A binder at this site on citrate lyase subunit gamma, an acyl carrier protein from Bacillota, had to satisfy two kinds of chemistry at once. A helical face set acidic and basic side chains close together, while the strand beside it offered backbone polar groups and hydrophobic isoleucines. The binder was a 121-residue nanobody. All structures and outcomes described here were computed, and none was measured in an experiment.

Target sequence: MEIKKKATAGTLESSDIFVQVEPNDNGIEINLTSIVYNQFGEDIERTVREVLSEFDVKRVKIQLKDRGAVECAIRARIETALRRAEGME

Starting nanobody: EVQLVESGGGLVQPGGSLRLSCAASGSIYRIPFSAWYRQAPGKGRELVAGITSRGRTEYADSVKGRFTISRDNAKNTLYLQMNSLRPEDTAVYYCAFLIRLDEGGTLRYYWGQGTLVTVSS

In silico complex, binder last:
Amino acid sequence: MEIKKKATAGTLESSDIFVQVEPNDNGIEINLTSIVYNQFGEDIERTVREVLSEFDVKRVKIQLKDRGAVECAIRARIETALRRAEGME
Amino acid sequence: EVQLVESGGGLVQPGGSLRLSCAASGSIYRIPFSAWYRQAPGKGRELVAGITSRGRTEYADSVKGRFTISRDNAKNTLYLQMNSLRPEDTAVYYCAFLIRLDEGGTLRYYWGQGTLVTVSS
Repeated sequence: MEIKKKATAGTLESSDIFVQVEPNDNGIEINLTSIVYNQFGEDIERTVREVLSEFDVKRVKIQLKDRGAVECAIRARIETALRRAEGME
Repeated sequence: EVQLVESGGGLVQPGGSLRLSCAASGSIYRIPFSAWYRQAPGKGRELVAGITSRGRTEYADSVKGRFTISRDNAKNTLYLQMNSLRPEDTAVYYCAFLIRLDEGGTLRYYWGQGTLVTVSS
């Protein structure tokens, strides 16, 4: 998958995660902030890596602002943002 | 600034073994994930094996049971033990580290320059 434009998914509300993706010529850059980072930061980072791998993303700048989202919501928001950035929607 | 130095490649006969090493140096806050990739001539780069800072591993199906990834967190060094090598394992092997440079910093991938592994009679 090639990231062609900036796109977002999710919100900054409680129990949600805001995801923004954009093109990046320098490979993969991940910026994660989370109100539960000390407890779940590595799990969220793993989820990001897994989704990027599943979609075969080689170049992206991804920013995530997590307000305590469950893993399935994190996956869904990342997938939605990636699909929007591919230009299919 | 971060530098990755790979070593351990070379020529080996089928069925043989090699151990690759990759040491990271520079200003490093944390390395949550590190991995080996390979690229055969005329092919794309593929994941061979990955390991998290807590020791969770993943492997490509083609190398499961033959390759073992490990890391030394004290030395920021990543290893790949390659056993039962086959001609199709011939490739340039690249280490990759996902690195956080400071406490609030962005995670970024850094890549080694590659080390050639040739499996041939």

Numbering ran sequentially along each chain rather than by an antibody scheme. Each design was made from, and compared with, the best so far, called the working design. Swapped residues belonged to the binder, and the partners they touched to the target.

Design 1 carried E58->R, replacing a CDR2 glutamate with no consistent target contact. The predicted outcome was a loss of binding. The variant could not be placed reliably on the target, so its contacts offered no explanation.

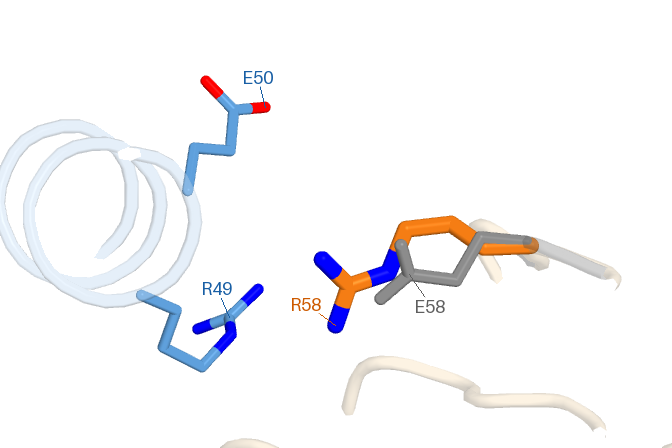
E58->R overlaid on the earlier pose, with the old side chain gray, the new one orange and target R49 and E50 blue. Each close-up shows one of several predicted models, with close polar atoms joined by dashes; the text goes by what most predictions agree on, which may be fewer bonds.

Design 2 carried E58->R/Y109->E. E58 had no regular partner, whereas Y109 in CDR3 lay against target I28. For this pair, the prediction was a loss of affinity. The binding geometry was uncertain, and since E58->R had already lost on its own, the contribution of Y109->E could not be read.

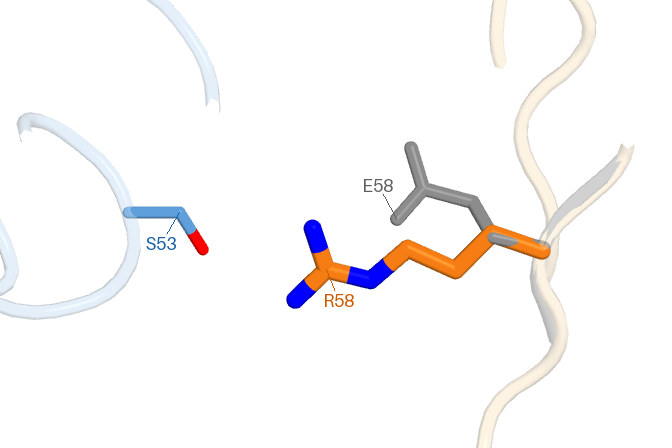
E58->R overlaid on the earlier pose, with target S53.

Design 3 combined R56->M/R100->V. R56 in CDR2 sat near the like charge of target R46, and R100 in CDR3 made a hydrogen bond to target Y37 and a salt bridge to E45. The variant was expected to bind more weakly than the working design. No dependable pose emerged, but losing the charge near E45 may have outweighed any relief of repulsion.

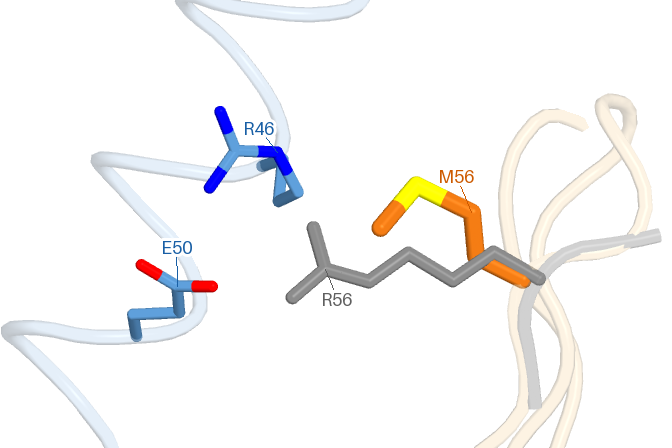
R56->M overlaid on the earlier pose, with target R46 and E50.

Design 4 introduced F33->W/Y109->E, where F33 in CDR1 had rested on target R49 and Y109 on I28. After these swaps, the nanobody was predicted to bind more tightly, and it became the working design. W33 lay against target R46. E109 kept the I28 contact, added a backbone-to-backbone hydrogen bond with it and formed a salt bridge with R49. Binder P32 and L98 gained contacts with target E42 and I30, respectively, while binder R54 stopped packing against E42. Giving one target arginine an aromatic face and the other a counter-charge plausibly helped, although neither swap was isolated.

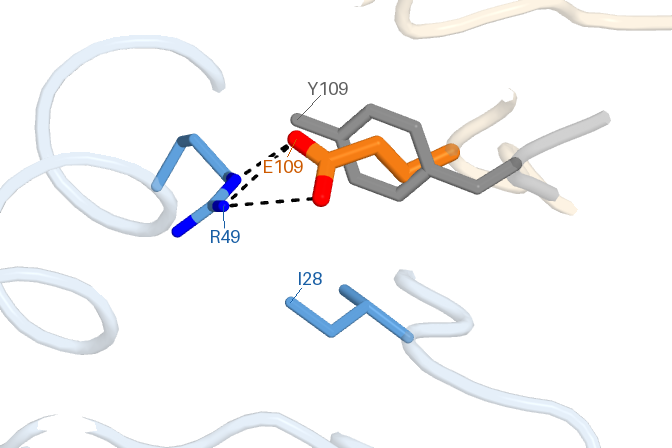
Y109->E with target I28 and R49.

Design 5 applied R100->W to the partner of target Y37 and E45. The binder was modelled as binding far less avidly. Its placement was unresolved, but a rigid, neutral indole was probably a poor substitute for a flexible cation beside a glutamate.

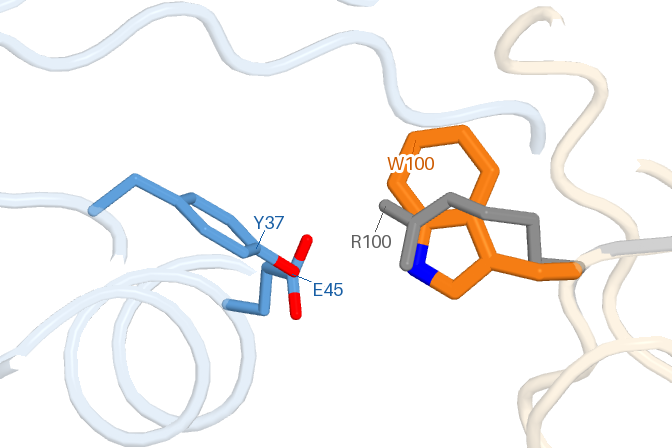
R100->W overlaid on the earlier pose, with target Y37 and E45.

Design 6 carried E58->S. In the working design, E58 now formed a salt bridge with target R46 but also lay near the negative E50. With the swap, the computed complex appeared more stable, and S58 was kept. The serine hydrogen-bonded to E50, binder S53 gained a backbone hydrogen bond to target E42, and binder R56 settled against D43. Removing repulsion from E50 may have been worth more than the lost salt bridge.

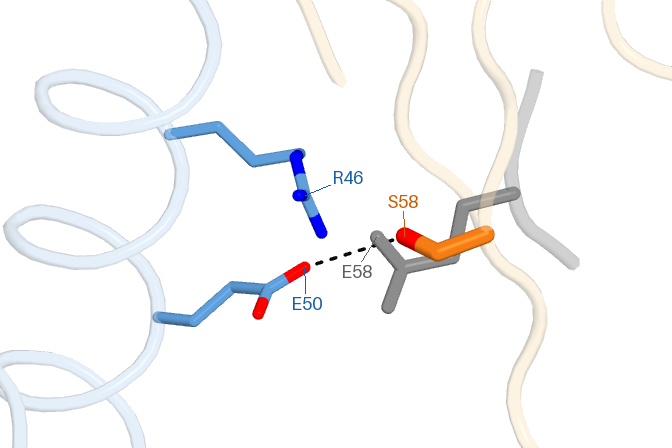
E58->S with target R46 and E50.

Design 7 combined P32->S/T106->V. P32 in CDR1 had touched target E42 and E45, and T106 in CDR3 had touched E29. The predicted outcome was a gain in binding, and both swaps were carried forward. S32 stayed against E42 and hydrogen-bonded to E45, while V106 met N31. Binder T52 shifted from target R46 to E42, and hydrogen bonds from binder Y37 to target S53 and from binder S58 to target E50 disappeared. A hydroxyl can donate a hydrogen bond to a carboxylate, as proline cannot, which may have helped, but the credit could not be divided.

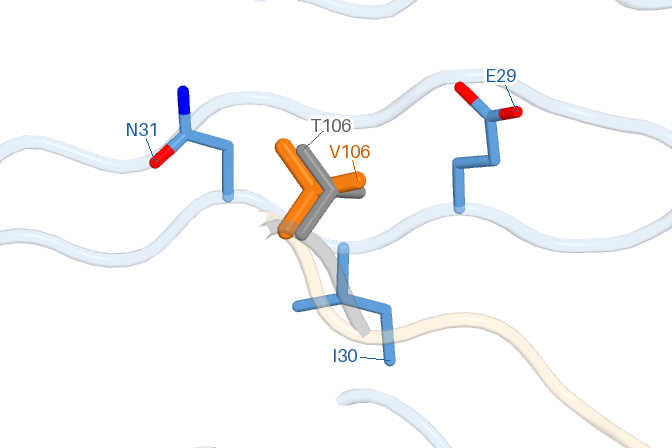
T106->V with target E29, I30 and N31.

Design 8 introduced T52->E/L98->R, where T52 in CDR2 had rested on target E42 and L98 in CDR3 on I30. Here the prediction was a large loss of affinity, with no trustworthy pose. An acid facing another acid, or a charge pressed against isoleucine, could each have been responsible.

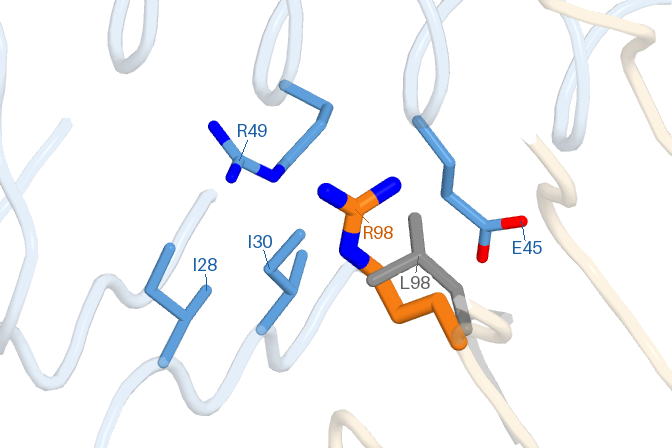
L98->R overlaid on the earlier pose, with target I28, I30, E45 and R49.

Design 9 carried R56->L/E109->Q. R56, though near target R46, formed a salt bridge with D43, and E109 engaged I28 and R49. The variant was expected to bind much more weakly than the working design. It could not be positioned with confidence, but each swap removed one side of a salt bridge, suggesting that at least one of these charges mattered.

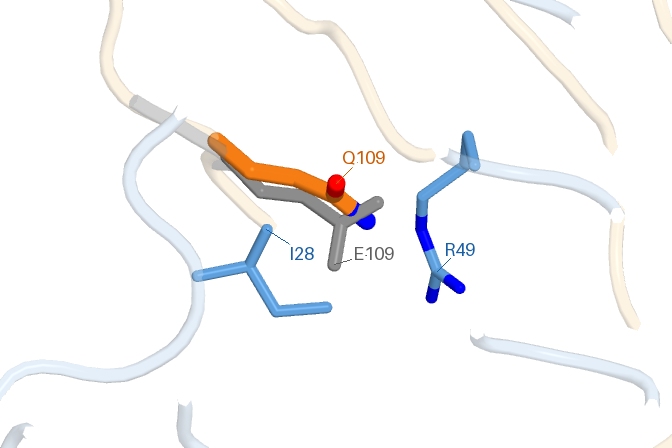
E109->Q overlaid on the earlier pose, with target I28 and R49.

Design 10 combined S32->D/E109->W, changing the serine beside target E42 and E45 and the glutamate that held I28 and R49. After these swaps, the nanobody was predicted to bind far more loosely. No reliable structure resulted. Aspartate was probably repelled by the two target glutamates, and tryptophan could not supply a counter-charge for R49.

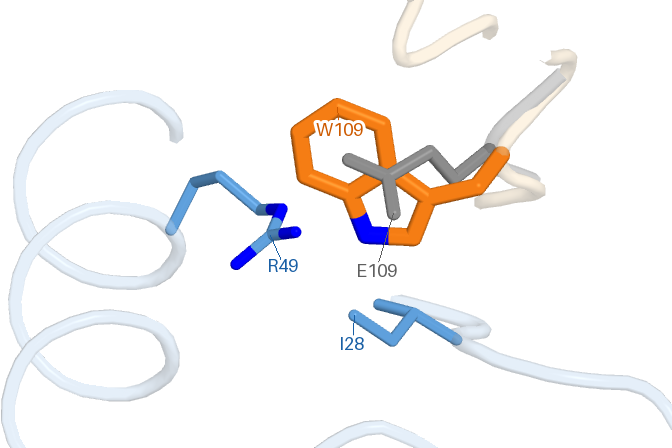
E109->W overlaid on the earlier pose, with target I28 and R49.

Design 11 placed I31->R/S32->K in CDR1. I31 had only grazed target E42, while S32 touched it and hydrogen-bonded to E45. The binder was modelled as binding much less avidly. R31 found no lasting partner, and K32 formed a salt bridge with E42 but lacked the bond to E45. Binder R30 lost its own salt bridge to E42, and binder T52 moved from E42 to R46. The new ion pair thus seemed merely to displace existing interactions.

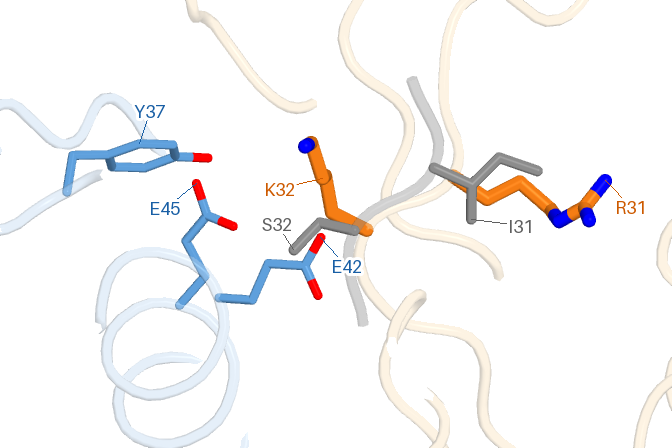
I31->R/S32->K with target Y37, E42 and E45.

Design 12 applied R100->K to the arginine paired with target E45. The computed complex appeared about as stable as the working design, which kept R100. K100 made no persistent contact, suggesting that a flexible, positive side chain in this area mattered more than a fixed salt bridge.

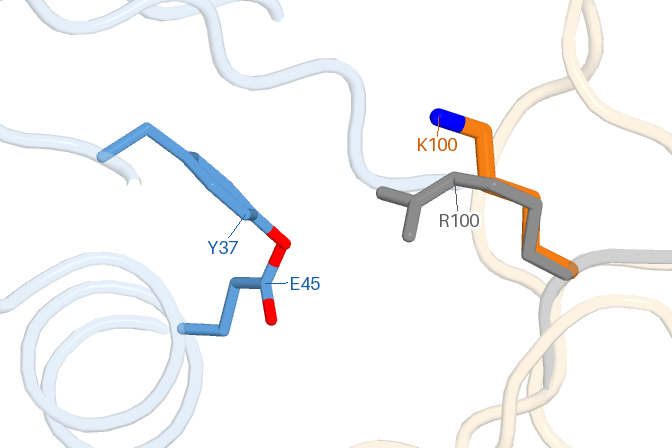
R100->K with target Y37 and E45.

Design 13 carried W33->Y/V106->H. W33 then lay against target R46 and R49, and V106 against N31. The predicted outcome was no real change in binding, and neither swap was adopted. Y33 covered both arginines, while H106 only brushed I30 and N31. Binder T52 regained contact with target R46, and binder S58 its hydrogen bond to E50. Tyrosine apparently could stand in for tryptophan, although offsetting effects remained possible.

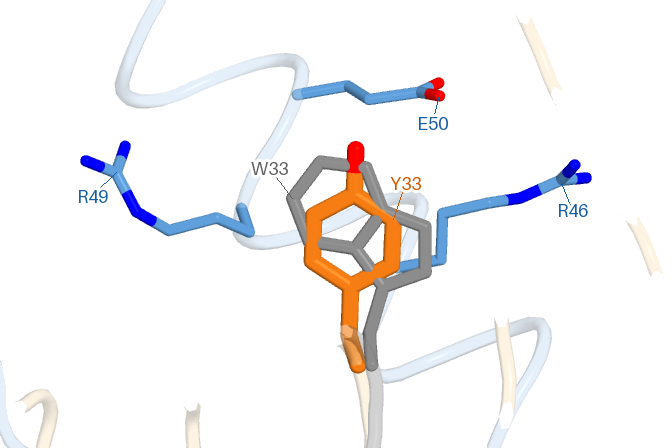
W33->Y with target R46, R49 and E50.

Design 14 introduced R100->Y/V106->R, replacing the partners of target E45 and N31. For this pair, the prediction was a large loss of affinity. The pose was uncertain and R106 may have contributed, but the result matched the losses in the other designs that removed the positive charge at position 100.

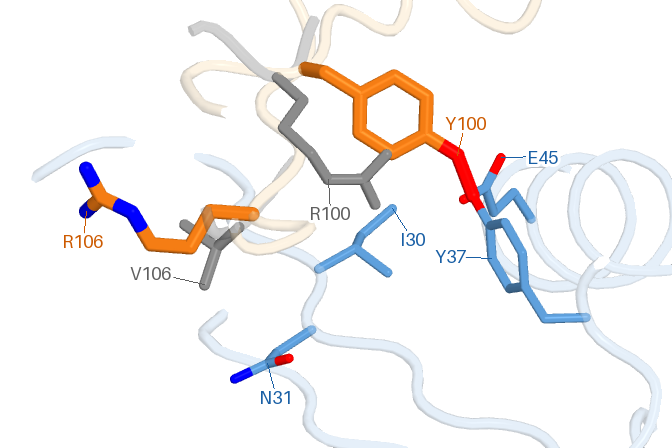
R100->Y/V106->R with target I30, N31, Y37 and E45.

Design 15 applied G105->N to a CDR3 glycine with no regular target contact. The variant was expected to bind more strongly, and it became the working design. N105 lightly skimmed target I30, N31, L32 and T33, while binder R30 lost its salt bridge to E42 and binder R108 its packing against E29. These contacts did not clearly explain the gain.

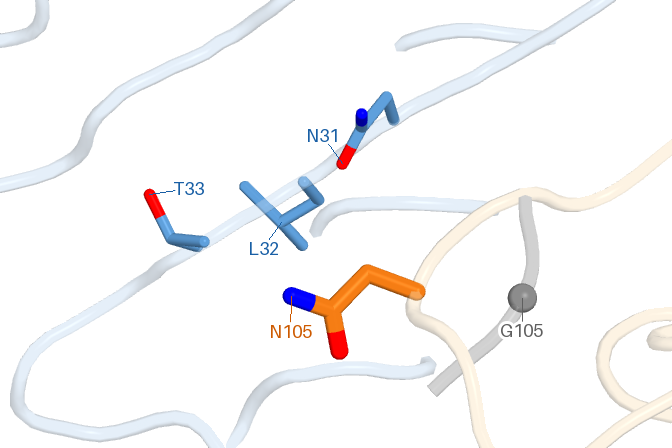
G105->N with target N31, L32 and T33.

Design 16 carried S32->Y, at the serine that touched target E42 and hydrogen-bonded to E45. After this swap, the nanobody was predicted to bind far more loosely. No credible pose was found, but the ring may have been too large for a space that had accommodated proline and serine.

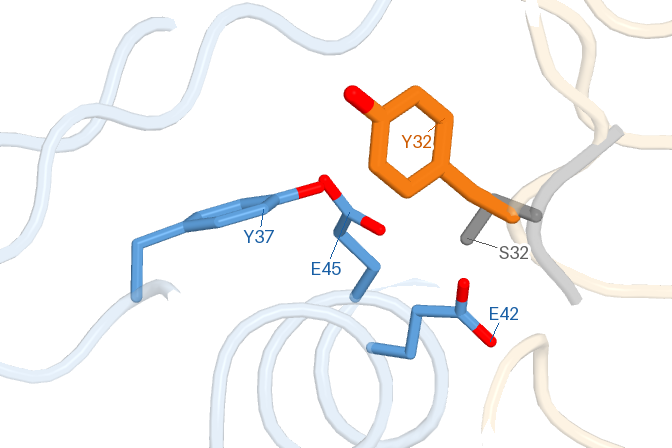
S32->Y overlaid on the earlier pose, with target Y37, E42 and E45.

Design 17 placed R54->N/S58->R in CDR2. R54 had hydrogen-bonded to the backbone of target N38, and S58 had made only glancing contact with R46 and E50. The binder was modelled as binding more avidly, and both swaps were kept. N54 just reached target E42, while R58 lay along R46, despite their like charges, and formed a salt bridge with E50. That bridge may have helped, but its effect was not separated from that of N54. Because R58 had been unfavorable in the starting nanobody, any benefit probably depended on the surrounding swaps.

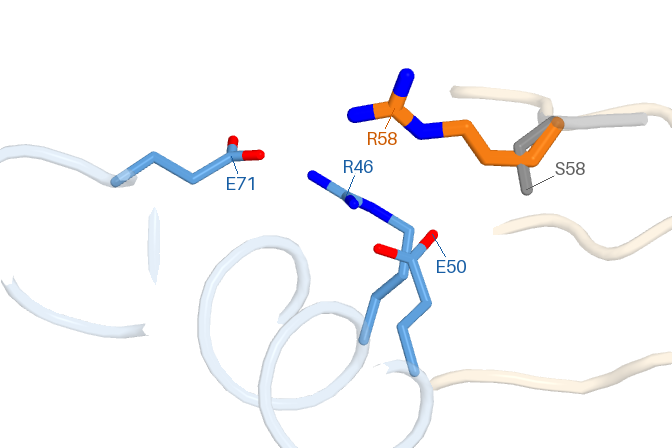
S58->R with target R46, E50 and E71.

Design 17 was the best overall. It differed from the start by P32->S/F33->W/R54->N/E58->R/G105->N/T106->V/Y109->E and was predicted to bind far better, through a confidently modelled interface.

Final nanobody: EVQLVESGGGLVQPGGSLRLSCAASGSIYRISWSAWYRQAPGKGRELVAGITSNGRTRYADSVKGRFTISRDNAKNTLYLQMNSLRPEDTAVYYCAFLIRLDEGNVLREYWGQGTLVTVSS

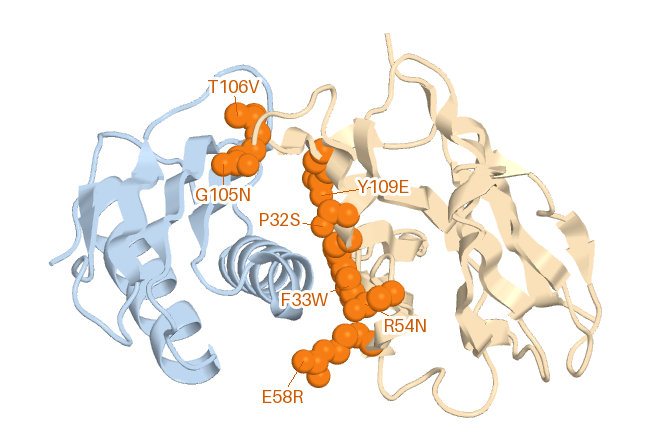
The whole final complex, with the target pale blue, the binder pale orange and side chains that differ from the start as orange spheres.

The predictions favored a binder that paired CDR3 with the target strand and matched the helical charges locally. Along the strand, binder L107 and E109 made backbone hydrogen bonds to target I30 and I28, supported by hydrophobic L98 against I30, V106 against E29 and N31, and R108 paired with E29. Toward the helix, the favored binder residues were a glutamate at 109 for target R49, arginine or lysine at 100 near E45, tryptophan or perhaps tyrosine at 33 against R46, and a small hydrogen-bond donor at 32 for E45. In CDR2, T52 and S53 met target E42 and R56 paired with D43, while an arginine at 58 reaching E50 was favored only in the final context. The changes to avoid, several seen only in pairs, were bulky or charged residues at binder position 32, neutral replacements for R100 or E109, and an acid at 52 together with a charge at 98.